Substitutions at the interface of a nanobody with teleost interleukin-8

The target was interleukin-8, a chemokine, from a teleost fish. The site comprised helical surfaces and an adjoining strand and loops, mixing hydrophobic with charged and polar side chains. All structures and binding effects were model predictions, and experiments might show otherwise.

Target sequence: MCLKLESRVIPQNSLRSVEIFPKGSHCKNTEVIAGLVSGEKICLNPQTMWVKKLIRFIEKKEKMIRKA

Starting nanobody sequence: QVQLVETGGGLVQPGGSLKLSCAASGSSVSFYNMGWYRQAPGKQRELVATMDVLGGIYSEDSVKGRFTISRDNAKNTVYLQMNSLKPEDTAVYYCNAADFYPIFRDYWGQGTQVTVSS

Backbone model:
Amino acid sequence: MCLKLESRVIPQNSLRSVEIFPKGSHCKNTEVIAGLVSGEKICLNPQTMWVKKLIRFIEKKEKMIRKA
Amino acid sequence: QVQLVETGGGLVQPGGSLKLSCAASGSSVSFYNMGWYRQAPGKQRELVATMDVLGGIYSEDSVKGRFTISRDNAKNTVYLQMNSLKPEDTAVYYCNAADFYPIFRDYWGQGTQVTVSS
């Protein structure tokens, strides 16, 4: 799926979507795909600290959405 | 869904300071990329400063060092401290809350006027 990973911090106000595809039988590695305001989609490096923080934020938000 | 109300605008002399407030209701400011934008008459609305959900702060070059965005989660409020104000800072200032998950959606306040004039 992802051929190249972006390791640099992406300005968060540039984000329009984030999709997380967990590691599993179909993918060796977790893939995190960000959609930008430009319409571009990029693969984020899940080993970087800022992406790990982003994943944790999304997980927290999912819990809040489900309780609502 | 979040509702945003800006306050703190007014008339100020060059070199002066103002602190804008963006009070949020309906949802926590901590769930959004928060931003301040401004629009002068006859111009396009432009980004001034942002604070993202991870705590990252960005400011445009024209205001860097003079304007500081901050957040008080207990009051559910975001601020813009504006120092060393110049006539070119005159604009209506808008607060923005941007939600990028699960789908993109953003919310705007009605704005507060800042006028920098002798």

Residues were numbered sequentially along each chain, without an antibody numbering scheme. Every substitution was made in the binder, and each design was built on and compared with the reference, the best design up to that point.

The first design was F100->D + Y101->R, both in CDR3. F100 had rested against target L15, R16, V18, L54 and F57. Y101 had touched target I58 and E62, hydrogen-bonding to E62 and, through the backbone, to K61. Predicted binding weakened greatly, and no reliable pose emerged. Charges probably suited this largely hydrophobic surface poorly.

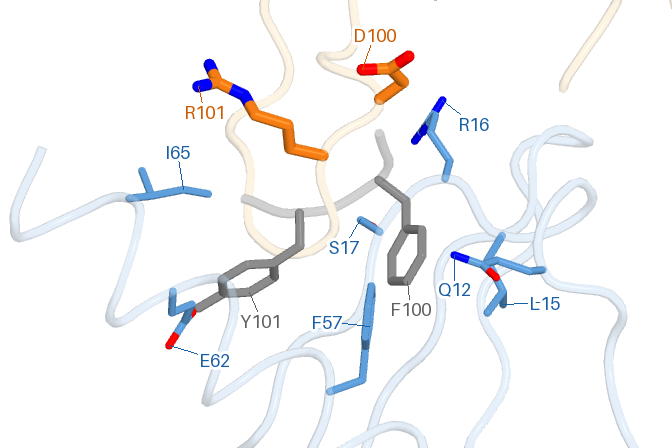
F100->D + Y101->R near target L15, R16, F57 and E62, with old side chains gray, new ones orange and target residues blue. In every panel, a dashed line is a polar contact in that particular model; the discussion ignores those that don't recur across predictions.

Y101->R was then made alone, replacing the ring beside target I58 and E62. According to the prediction, this variant bound far worse than the reference. It could not be placed with confidence, suggesting that a possible charge pair with E62 was no replacement for the ring's packing.

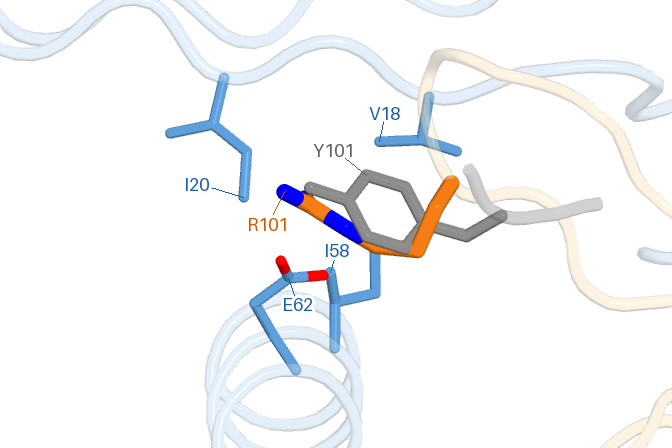
Y101->R with target V18, I20, I58 and E62.

V53->I + D99->Y altered a CDR2 contact with target F57 and a CDR3 salt bridge to target K61. The pair was a large loss for predicted binding and left the pose uncertain. Removing the salt bridge was a plausible cause, although the larger isoleucine might also have crowded F57.

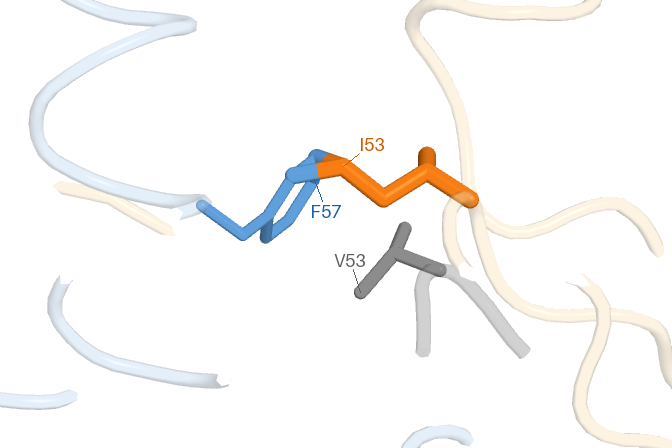
V53->I beside target F57.

In F31->I + Y101->N, the CDR1 ring touching target M64 was exchanged along with the tyrosine at target I58, K61 and E62. Computed affinity decreased sharply, with no dependable pose. Asparagine was probably too short and polar to cover I58, though F31->I may have contributed.

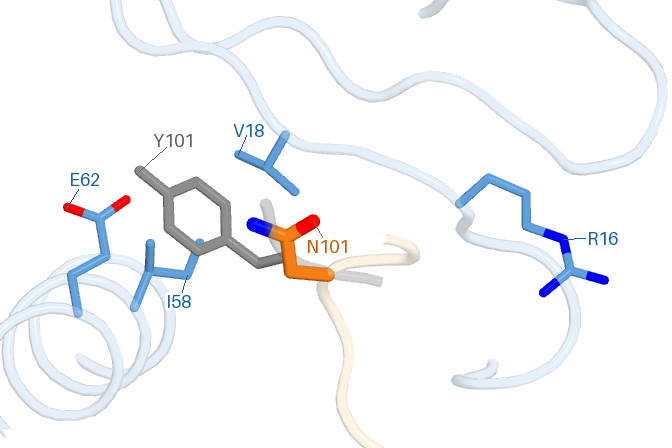
Y101->N with target R16, V18, I58 and E62.

S28->D + F104->Y changed a CDR1 residue without stable target contact and a CDR3 ring lying against target R16. Predicted affinity was higher, and this design became the reference. D28 remained clear of the target, Y104 still met R16, and binder F31 now reached target F57 and K60. An added acid might have complemented this basic target, but the contacts did not show which substitution helped.

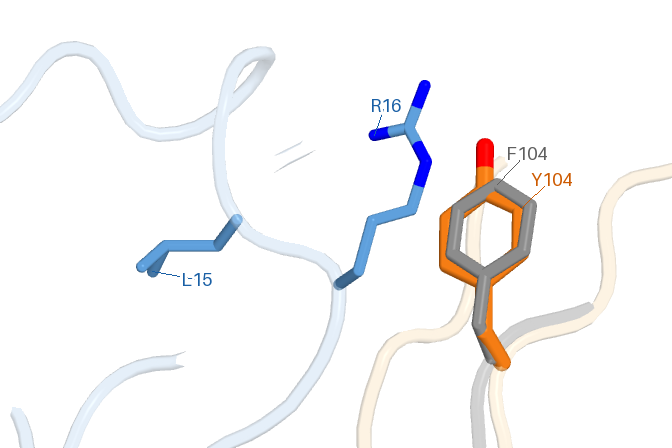
F104->Y beside target L15 and R16.

S30->M + F100->L replaced a CDR1 serine that grazed target F57 and the ring in the hydrophobic patch around target L15, V18 and L54. Modelled binding was greatly reduced, and the complex was poorly defined. Leucine may have lacked the broad, flat face needed to span that patch.

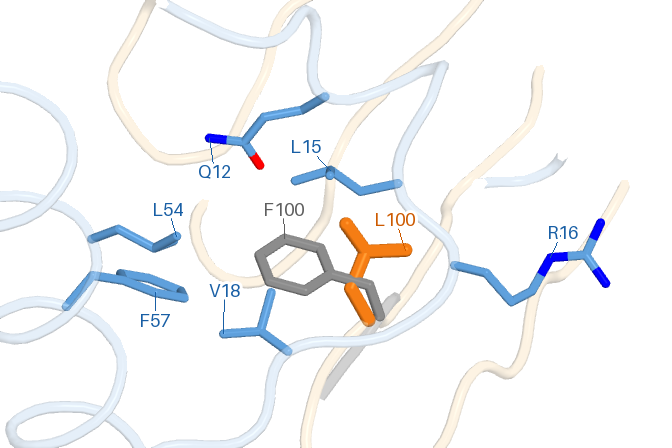
F100->L among target L15, R16, V18, L54 and F57.

F100->L was next paired with Y58->W, at a CDR2 position that had no lasting target contact. Binding was expected to weaken severely, and no trustworthy pose was found. The similar result with different partners implicated the leucine, without isolating it.

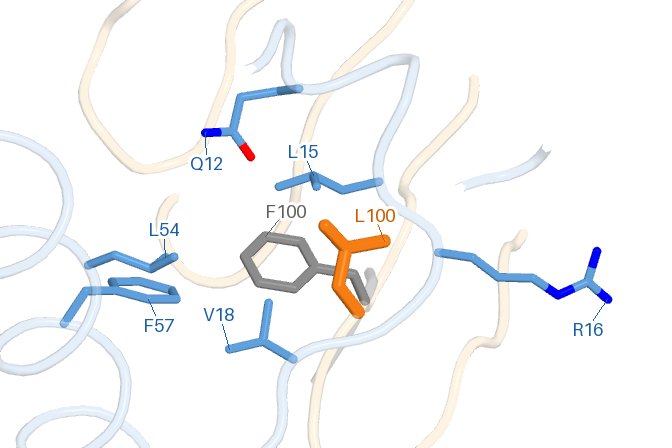
F100->L facing target Q12, L15, V18, L54 and F57.

L54->I + Y101->V changed the binder's CDR2 leucine, which touched target K53 and L54, and the tyrosine bonded to target K61 and E62. The variant was predicted to bind worse. I54 additionally reached target W50, while V101 touched I58 and K61 but lost the tyrosine's hydrogen bonds. Binder F31 gained a backbone hydrogen bond to K61 but left target F57 and K60, and F100 shifted from F57 to I58. Valine seemed to preserve some packing without satisfying E62, although either substitution could have been costly.

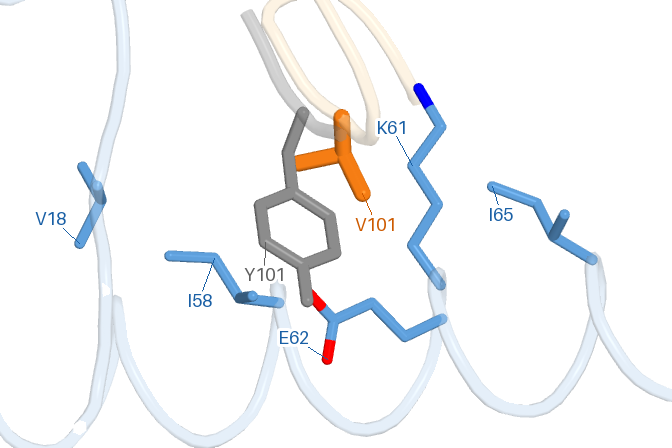
Y101->V with target I58, K61, E62 and I65.

L54->Y alone put a phenol ring where the binder's leucine had met target K53 and L54. This was a large predicted loss, with no credible pose. The space may have accommodated a long ring with a polar tip poorly.

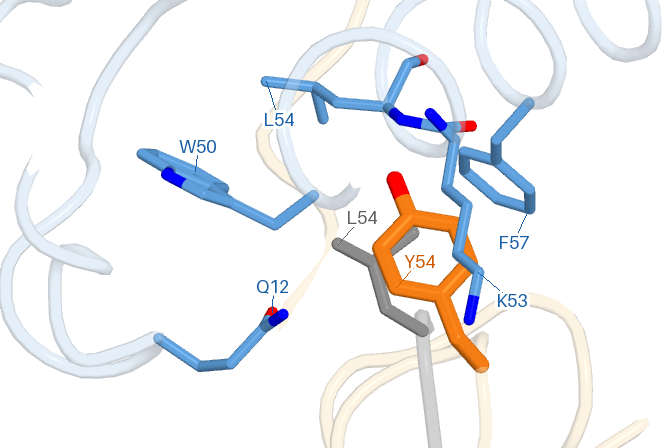
Binder L54->Y near target W50, K53, L54 and F57.

F31->W enlarged the ring lying against target F57, K60 and M64. Computed affinity increased, and the substitution was carried into the reference. W31 kept those contacts and added target K61, so the broader indole probably covered more of the helix, including the hydrocarbon stems of its lysines.

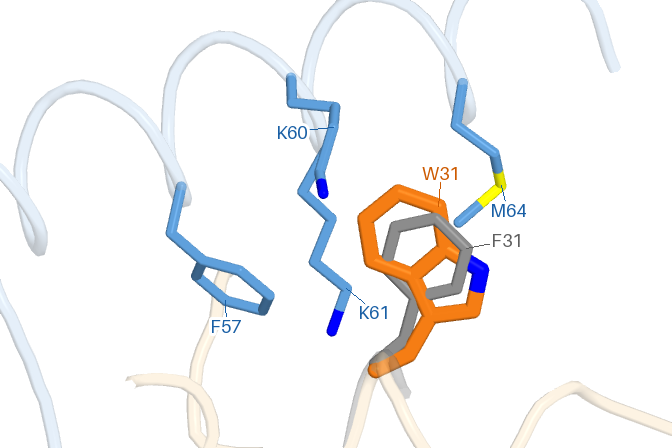
F31->W against target F57, K60, K61 and M64.

S30->T + F100->G changed the serine at the edge of target F57 and removed the side chain contacting target L15, V18, L54 and F57. Predicted affinity was far lower, and the binder's position became unclear. Glycine presumably left the hydrophobic patch unfilled.

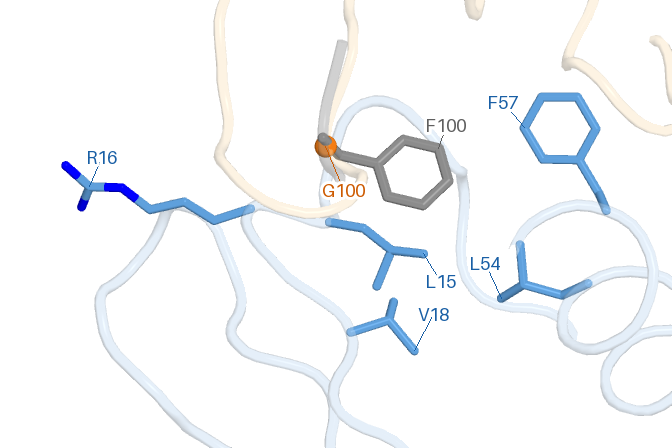
F100->G with target L15, R16, V18, L54 and F57.

W31->F + Y104->F restored the original rings at the target's F57-to-M64 helix face and at its R16. Modelled binding was reduced. Both rings kept the same partners, but binder P102 lost target I65. The smaller ring at position 31 might have explained the decline by itself, leaving the value of the Y104 hydroxyl unresolved.

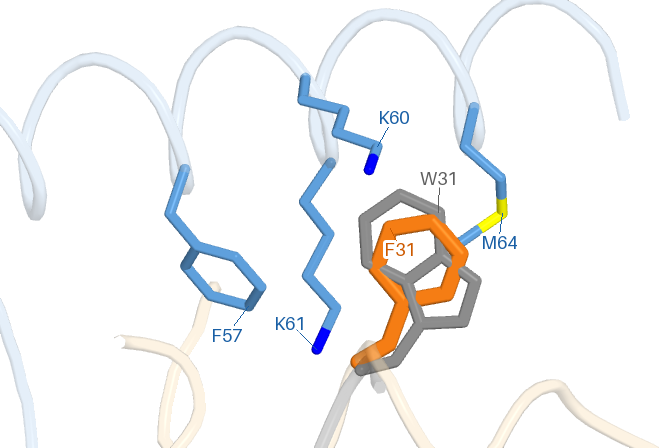
W31->F against target F57, K60, K61 and M64.

A98->K + F100->Y changed a CDR3 alanine with no persistent contact and the ring against target L15, V18, L54 and F57. Binding was expected to strengthen, and the design became the reference. K98 reached target N13, while Y100 hydrogen-bonded to target Q12 and touched Q12, L15, R16, V18 and L54, though no longer F57. Both substitutions engaged the polar rim of the patch, and either might have supplied the gain.

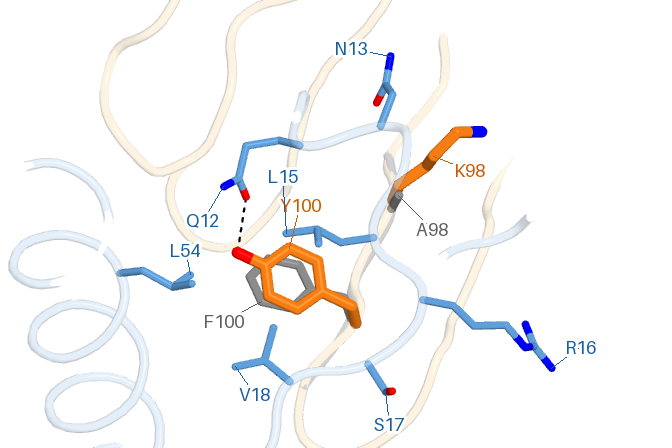
A98->K + F100->Y near target Q12, N13, L15, R16 and V18.

Y101->I removed the ring that touched target I58 and E62 and the hydroxyl available to E62. The prediction was for weaker binding. I101 touched target F57, I58 and K61 without the former hydrogen bonds. Binder W31 gained a backbone bond to K61, T50 reached target N13, and Y100 reached target S17 but lost packing with target Q12 and L54; P102 left target I65. Hydrophobic bulk apparently sustained a pose but could not replace tyrosine's polar interactions.

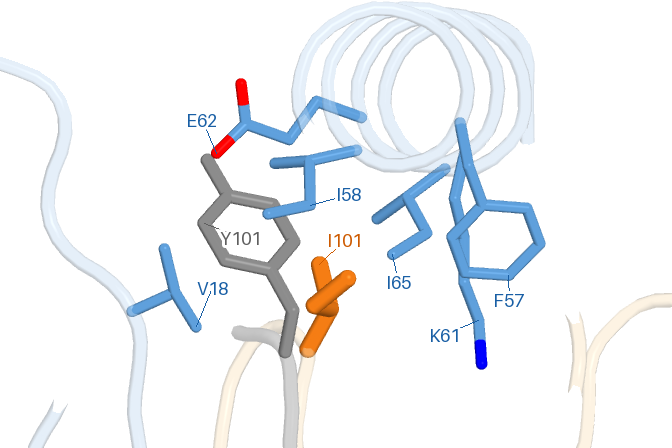
Y101->I with target F57, I58, K61 and E62.

W31->F + L54->F replaced the indole on target F57, K60, K61 and M64 and the binder leucine now touching target Q12, K53 and L54. The pair was a predicted loss. F31 no longer reached K60, whereas F54 kept the leucine's partners and added F57. Losing the indole might have accounted for the result, so phenylalanine at position 54 could not be judged separately.

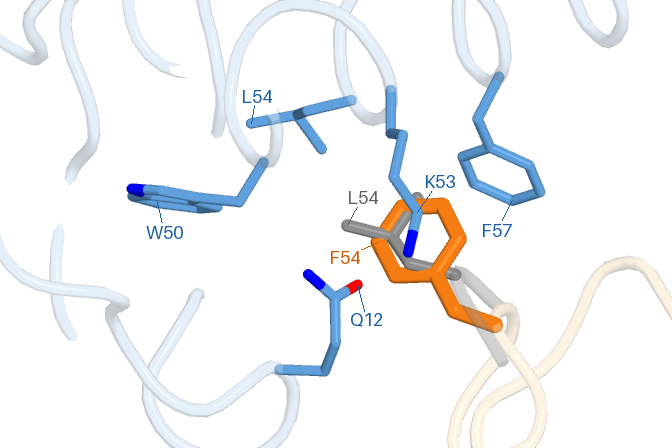
Binder L54->F near target Q12, K53, L54 and F57.

W31->F + Y100->F combined removal of the same indole with removal of the hydroxyl near target Q12. Computed affinity decreased. F31 lost target K60, and F100 regained target F57 but gave up Q12. Binder L54 also left Q12 and K98 left target N13, although binder N33 recovered a hydrogen bond to the Q12 backbone. Reduced helix coverage and a looser polar rim could both have mattered.

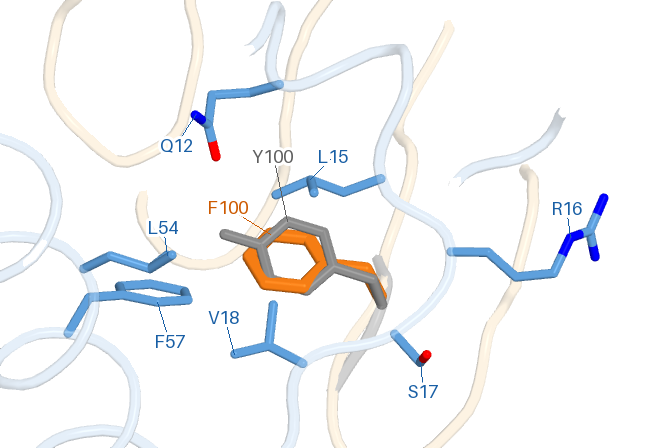
Y100->F with target Q12, L15, V18, L54 and F57.

Y100->G alone deleted the side chain that linked target Q12 to the patch at L15, R16, V18 and L54. Predicted affinity was far lower, and no reliable pose remained. This supported the inference that the ring anchored the interface.

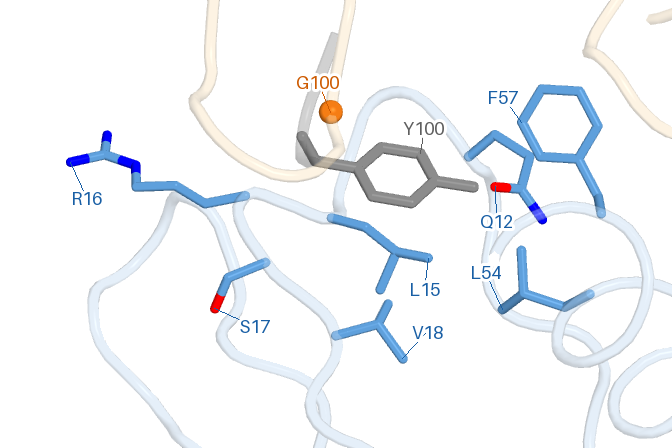
Y100->G with target Q12, L15, R16, V18 and L54.

Y100->F + I103->K changed the tyrosine bonded to target Q12 and a CDR3 residue without stable contact. Modelled binding was reduced. F100 extended to target F57 and I58 but lost Q12, as did binder L54, while N33 again bonded to the Q12 backbone. K103 stayed clear of the target. The missing hydroxyl was a likely cause, although added positive charge could not be excluded.

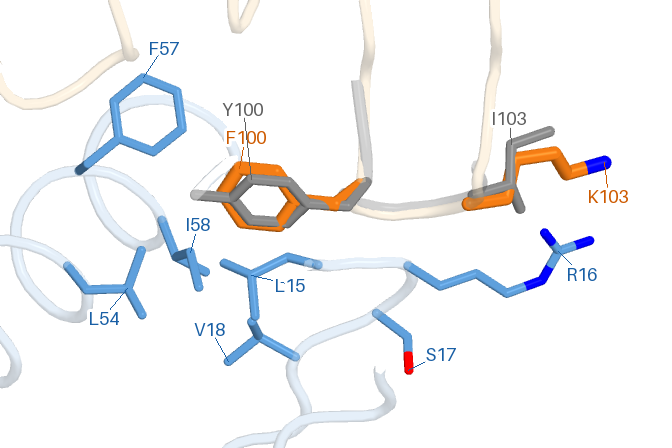
Y100->F with target L15, V18, L54, F57 and I58.

The best design overall carried S28->D + F31->W + A98->K + F100->Y + F104->Y. It was predicted to bind far better than the starting nanobody, with a confidently modelled interface.

Final nanobody sequence: QVQLVETGGGLVQPGGSLKLSCAASGSDVSWYNMGWYRQAPGKQRELVATMDVLGGIYSEDSVKGRFTISRDNAKNTVYLQMNSLKPEDTAVYYCNAKDYYPIYRDYWGQGTQVTVSS

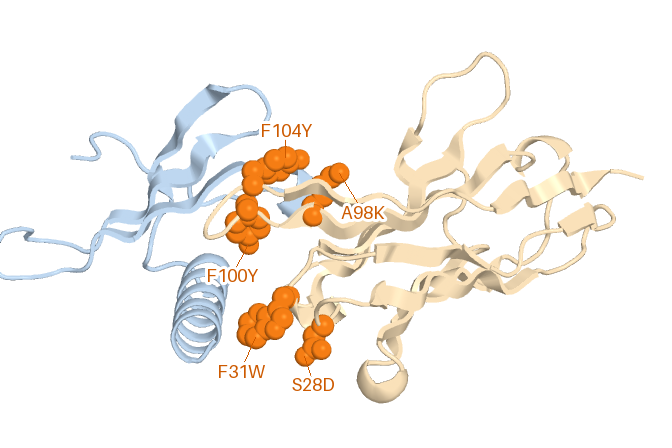
The final complex, with the target pale blue, the binder pale orange and side chains differing from the start as orange spheres.

For this target, the predictions favored an interface carried by aromatic side chains at binder positions 31, 100 and 101. Position 31 preferred tryptophan across the target helix from F57 to M64. Position 100 appeared to need a ring over target L15, V18 and L54, probably best as tyrosine bonded to Q12. Position 101 preferred tyrosine, covering target I58 while bonding to E62. Around these, the favored design kept binder V53 and L54 as compact hydrophobic contacts, D99 paired with target K61, K98 beside target N13 and Y104 against target R16, although the evidence for most of these came from paired substitutions. The predictions argued against small, aliphatic or charged replacements at positions 100 and 101, against tyrosine at position 54 and, less certainly, against giving up the D99 salt bridge.